Designing a minibinder against a DUF7793 protein

The starting design is an 85-residue minibinder that lays its second and third helices against a largely helical site on a DUF7793 domain-containing protein from Sorangium cellulosum. All structures and outcomes here are computed by a model, and none is measured.

Target sequence: MENSTAVTFSSGRVWLDDANGIVRVEFAPGTHQTLDVAREVIAGINSVIGGLRRPVLVDLTHVKVIERDARSFYGSPEATASWPAVAMLADSPLSTTIANIWLAVFSAIHGKRAKPYKIFSDEAAAVEWLKGFRS

Starting design: NEEKKKEKLLEKALKKLEAVAKKLRGINPKLRKPVYDFLKEYRKFYKKNKPDEDDYDELLSITIFIVDALEDVLEEEEKKKKKKK

Predicted complex (target, then binder):
């Protein structure tokens, strides 16, 4: 049995879930999403995917602050090149609203270049949706 | 006190949110619903509970995030107008 590759950084971790080929991203409780954190996330995703494009499941339940330049970086071609789709986990009305604002803004700025993004409160539902984007 | 300071900062941020949202209403109506949903959740929370300092910090951070995001959209729409001329 092959071991999973994982990247741990001070604000969270990124790993490839071998059971389903989906990249997992999670954050330490209370993490502020700065540009430095966002760069570590993207580097971690690139490290675990081995040159393949893989769907990503991002757990936002512990994230309370997203800085402007981090938000902009996540929408950049550099950040979006690595994945065909992203599911975002949000578990409260306010965190769900943040995710919806993000998605609406991302779509408004990037138009048809925007990759499929979707917000879920149920992890299992997110995984099932992402399975449709595996290559 | 610290709660009153934070309440005033939040009120200022919410007024800015409303102003930016009004500018975007005719330009990008798809953003209307998410902004309305946030304001609805804020009003529900305020009526139901008295926010403490942590509640005000969270609401302020979210409001600033929304304002910054909407300002980025407004900036992009202004660029599009210049290219059409």
């Amino acid at each position: 049995m092959e071991n999973s590759t994982a990247v741990t950084f001070s604000s969270g971790r990124v790993w490839l879930d071998d059971a389903n080929g989906i990249v997992r991203v999670e954050f330490a409780p209370g993490t502020h999403q700065t540009l430095d954190v966002a760069r570590e996330v993207i580097a971690g995703i690139n490290s675990v995917i081995g040159g393949l494009r893989r769907p990503v499941l991002v757990d936002l339940t512990h994230v309370k602050v997203i800085e402007r330049d981090a938000r902009s970086f996540y929408g950049s071609p550099e950040a979006t090149a690595s994945w065909p789709a992203v599911a975002m986990l949000a578990d409260s009305p306010l965190s769900t609203t943040i995710a919806n604002i993000w998605l609406a803004v991302f779509s408004a700025i990037h138009g048809k270049r925007a990759k499929p993004y979707k917000i879920f409160s149920d992890e299992a539902a997110a995984v099932e949706w992402l399975k449709g984007f595996r290559s | 006190n610290e709660e009153k300071k934070k309440e005033k900062l939040l009120e200022k941020a919410l007024k800015k949110l409303e102003a930016v949202a009004k500018k975007l209403r005719g330009i990008n109506p798809k953003l209307r619903k998410p902004v309305y949903d946030f304001l609805k959740e804020y009003r529900k929370f305020y009526k139901k509970n008295k926010p403490d300092e942590d509640d005000y910090d969270e609401l302020l951070s979210i409001t600033i995030f929304i304002v910054d995001a909407l300002e980025d959209v407004l900036e992009e729409e202004e660029k599009k107008k210049k290219k059409k001329k």

From binder helix 2, L31, P34 and F38 rest along the target's stretch from L94 to V105. From helix 3, I62, F65, I66, A69 and V73 cover more of this mostly nonpolar surface, while D72 pairs with the target's R68 and R71. Every swap is made in the binder and judged against the template, meaning the best design so far.

1. What does F38E do, putting a charge where the helix 2 ring lies against target L94 and T97? Prediction: affinity falls, and the template stands. The model cannot place this variant with confidence, so its contacts are unknown. A carboxylate is probably a poor partner for this mostly nonpolar patch.

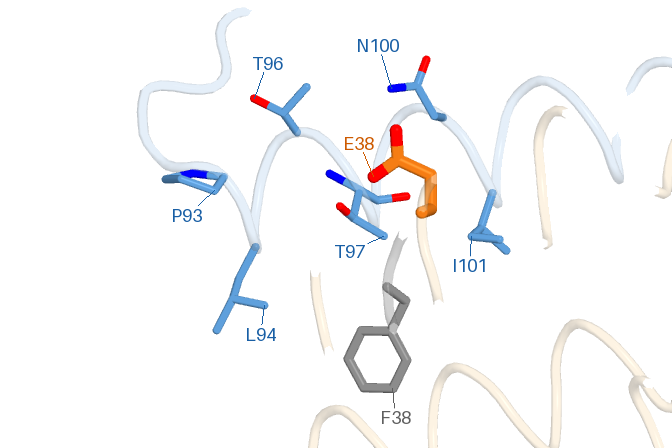
F38E laid onto the template's pose near target L94, T97 and I101, with the old side chain gray, the new one orange and target residues blue. Each close-up shows one of several predicted models, with close polar atoms joined by dashes; the discussion ignores those that don't recur across predictions.

2. On helix 3, binder D72 forms salt bridges with target R68 and R71. How does D72L fare? Prediction: it ranks worse and is dropped. No reliable binding arrangement emerges, plausibly because leucine has no charge to offer the arginines.

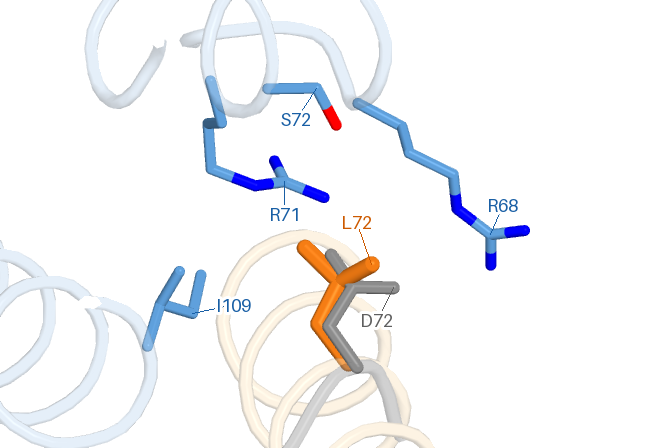
D72L beside target R68, R71, S72 and I109.

3. What about D72Y, which brings an aromatic ring and a hydroxyl to those same arginines? Prediction: the variant is far less likely to bind, by the model, so D72 stays. Its placement is again uncertain. Taken together, the two swaps suggest that negative charge matters here.

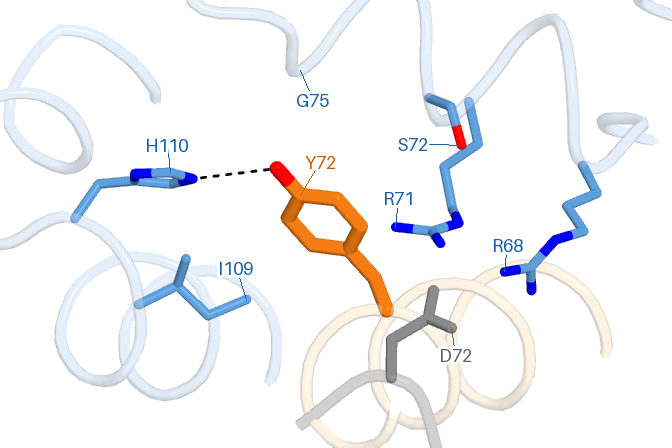
D72Y among target R68, R71, I109 and H110.

4. Binder A69, on helix 3, touches target R71 and V105. What follows from enlarging it with A69L? Prediction: affinity rises, and this variant becomes the template. Leucine keeps both partners and reaches target W102, probably filling space that alanine leaves empty. Nearby contacts shift too: binder V35 meets target I101, binder F38 trades target T97 for I98, and binder F65 leaves W102.

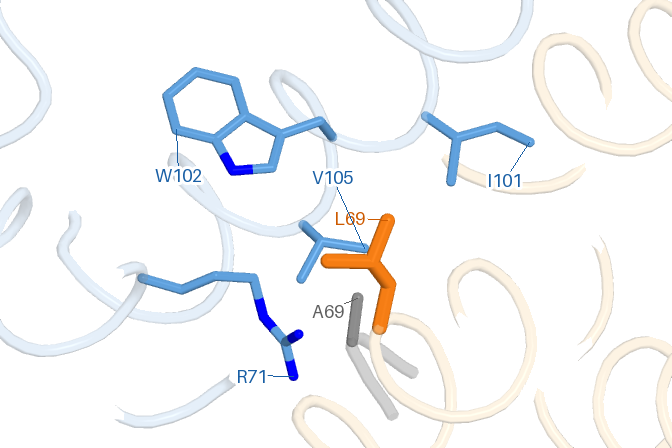
A69L facing target R71, I101, W102 and V105.

5. Binder D72 now touches target I109 as well as bridging both arginines. Does one extra methylene, in D72E, matter? Prediction: the effect is positive, and the swap is carried forward. E72 keeps the R71 salt bridge and lies against R68 and I109, while binder D68 gains bridges to both arginines. The longer reach may let the two acids share this positive patch.

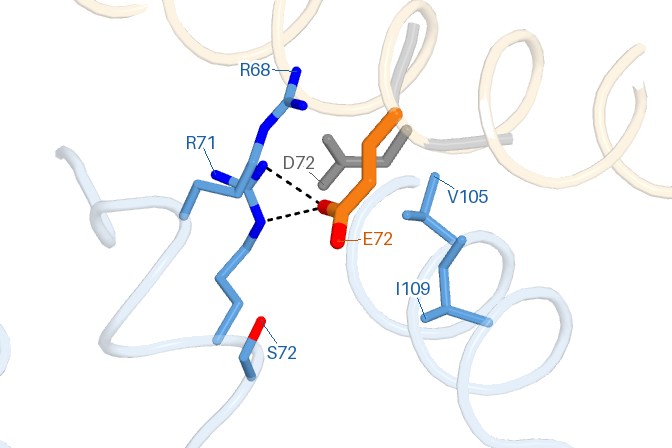
D72E near target R68, R71, V105 and I109.

6. Further along helix 3, binder E76 leans on target I109. How does E76F compare? Prediction: it outperforms the template in silico and replaces it. I109 remains the partner, so the likely gain is in chemistry, since a nonpolar ring suits isoleucine better than an acid does.

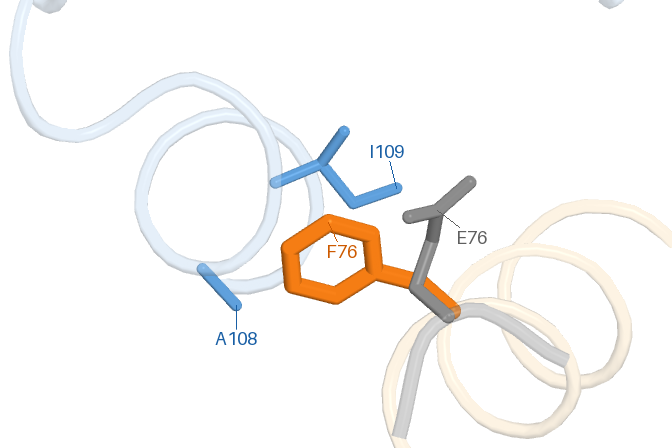
E76F next to target A108 and I109.

7. Binder A21 sits on helix 1 without a lasting target contact. What does A21I change? Prediction: affinity is about the same, and the swap is not kept. Isoleucine does not engage the target either, which probably explains the result, although binder L31 loses touch with target V105.

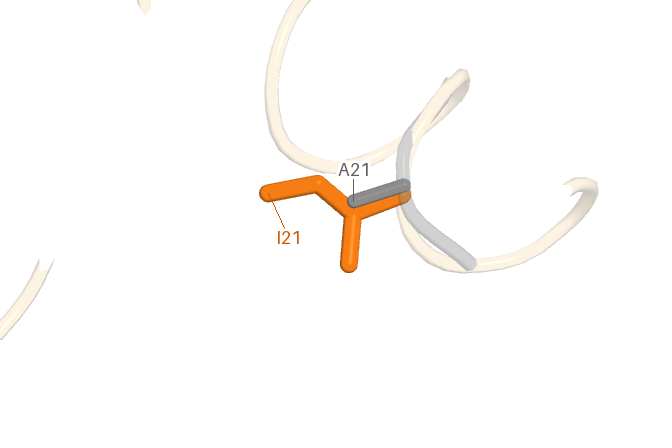
A21I, with no target residue near enough to draw.

8. On helix 2, binder L31 nestles against target A104 and V105. What happens with L31K? Prediction: affinity falls sharply, and leucine stays. Lysine only grazes target A104 and A108, while binder F65 picks up target R71. A charged tip seems ill suited to covering these small nonpolar side chains.

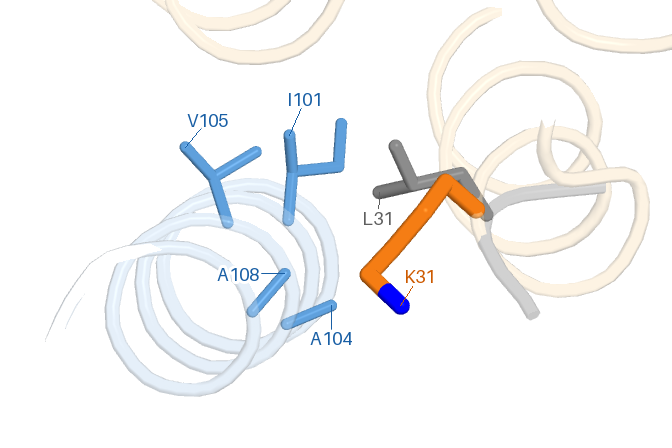
L31K by target I101, A104, V105 and A108.

9. Binder F65, on helix 3, contacts target I98 and the target loop residues V65 and I66. What does the hydroxyl of F65Y contribute? Prediction: the effect is neutral, leaving the template as it is. Tyrosine keeps those contacts and hydrogen-bonds to the backbone of target I66. The cost of stripping water from the hydroxyl may cancel the benefit of that bond.

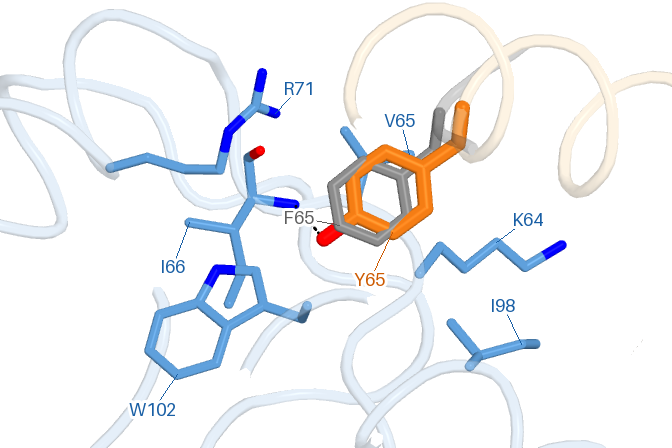
F65Y among target V65, I66, R71, I98 and W102.

10. Binder E58, on helix 3, lies against K64 in a target loop. Does removing its charge with E58Q make a difference? Prediction: the variant ranks level with the template and is set aside. Glutamine makes the same contact, suggesting that this pairing owes little to charge.

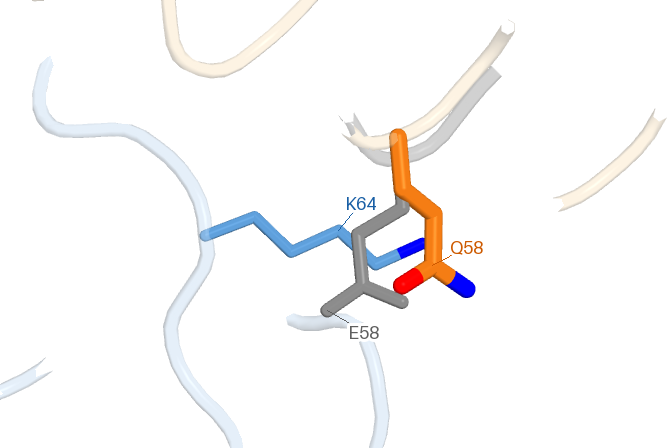
E58Q beside target K64.

11. Binder L69 sits against target R71, W102 and V105. Where does a larger, aromatic side chain, L69F, lead? Prediction: the variant ranks far worse, so L69 remains. The ring keeps these partners and adds target I101, but binder F65 loses target I98 and meets K64. A rigid ring may crowd its neighbor where leucine fits comfortably.

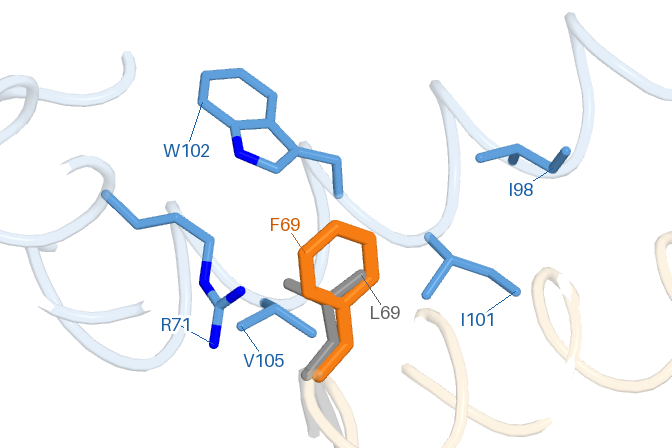
L69F facing target R71, I98, I101, W102 and V105.

12. Binder F38 now spans target L94, I98 and I101. How does F38M, nonpolar but flexible, perform? Prediction: the effect is strongly negative, and the swap is discarded. Methionine touches target T97 and I101 but leaves L94 and I98, and binder L31 and P34 lose their packing too. The ring may help seat helix 2 as a whole.

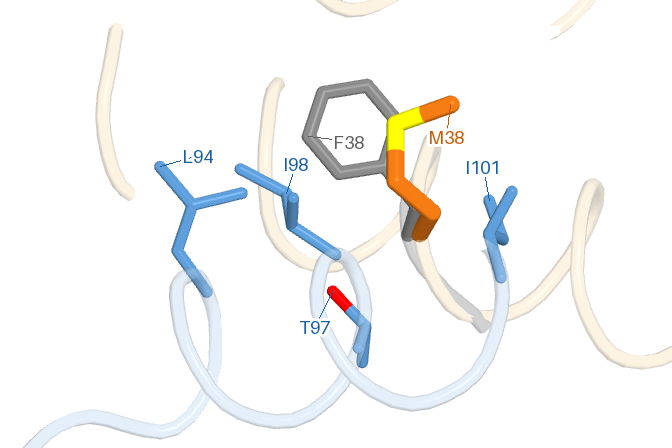
F38M near target L94, T97, I98 and I101.

13. On helix 3, binder E71 only brushes target R68. What comes of E71V? Prediction: the variant is about as likely to bind, by the model, and is not adopted. Valine's contact with R68 is just as faint, so this position appears peripheral.

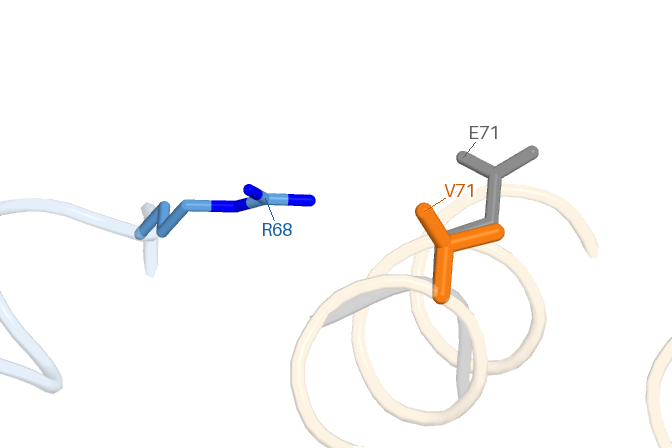
E71V alongside target R68.

14. Binder Y42, on helix 2, makes glancing contact with target L94. What if Y42F removes its hydroxyl? Prediction: affinity holds steady, and the template is unchanged. Phenylalanine also just skims L94, suggesting that the hydroxyl does little at the interface.

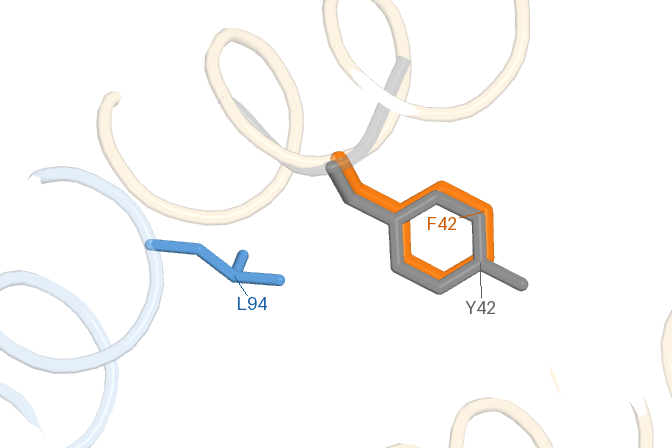
Y42F near target L94.

15. How does F38L, a branched aliphatic replacement, do where the binder's ring meets target L94, I98 and I101? Prediction: it underperforms in silico, and F38 is retained. Like methionine, leucine contacts target T97 and I101 while missing L94 and I98. Being nonpolar is apparently not enough without the breadth of the ring.

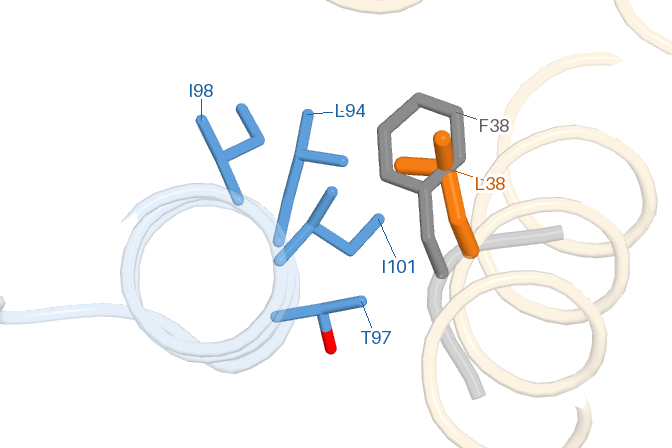
F38L against target L94, T97, I98 and I101.

16. Binder S61, on helix 3, now scarcely reaches target V65. What does the more hydrophobic S61V do? Prediction: it ties with the template in silico, so serine stays. Valine makes only light contact with target H32 and V65, probably too little to bury useful surface.

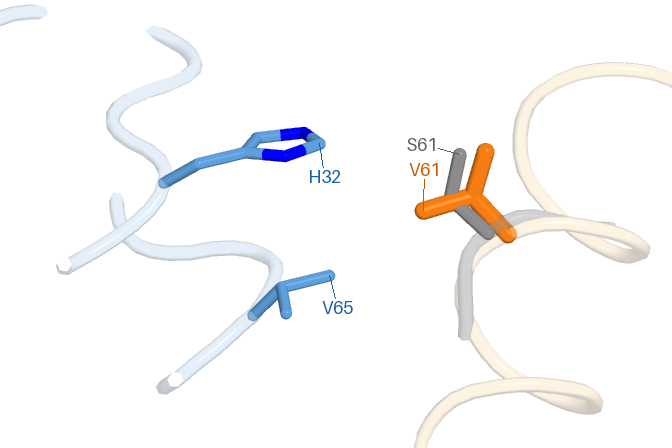
S61V near target H32 and V65.

17. Binder P34, on helix 2, rests on target I101. What is the result of P34E? Prediction: the ranking is essentially unchanged, and proline is kept. Glutamate retains I101 and adds target N100, while binder L31 gains I101 and binder F65 loses target I98. These shifts may offset one another.

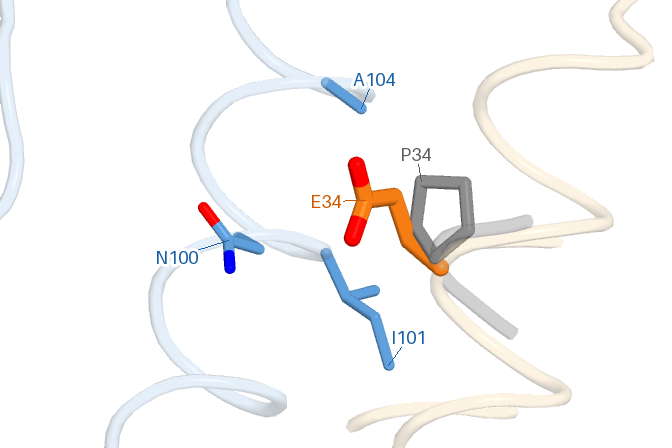
P34E beside target N100, I101 and A104.

The best design overall is A69L/D72E/E76F. It ranks far better than the start, and its interface is modelled with confidence.

Final design: NEEKKKEKLLEKALKKLEAVAKKLRGINPKLRKPVYDFLKEYRKFYKKNKPDEDDYDELLSITIFIVDLLEEVLEFEEKKKKKKK

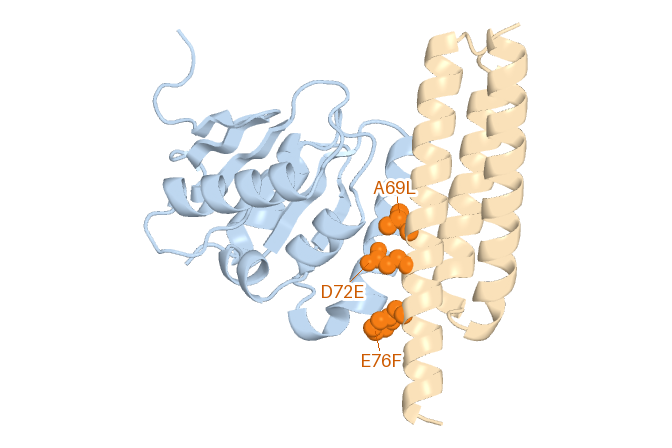
The final complex, with the target pale blue, the binder pale orange and the side chains of A69L/D72E/F76's parent swap E76F shown as orange spheres.

What, then, does this target want from a binder? The predictions favor well-fitted nonpolar side chains along its helical surface from L94 to I109. On binder helix 2, that means leucine at 31 against target A104 and V105, and phenylalanine at 38 across target L94, I98 and I101. On helix 3, it means phenylalanine or tyrosine at 65 by the target loop, leucine at 69 reaching target W102, and phenylalanine at 76 on target I109. Opposite the target's R68 and R71, they favor an acid at binder position 72, with glutamate ahead of aspartate, and binder D68 and E75 supply further modelled salt bridges.

The predictions argue against lysine at binder position 31, against replacing the ring at 38 with an acid or an aliphatic chain, against leucine or tyrosine at 72, and against the bulk of phenylalanine at 69. They are largely indifferent to the swaps tried at binder positions 21, 34, 42, 58, 61 and 71.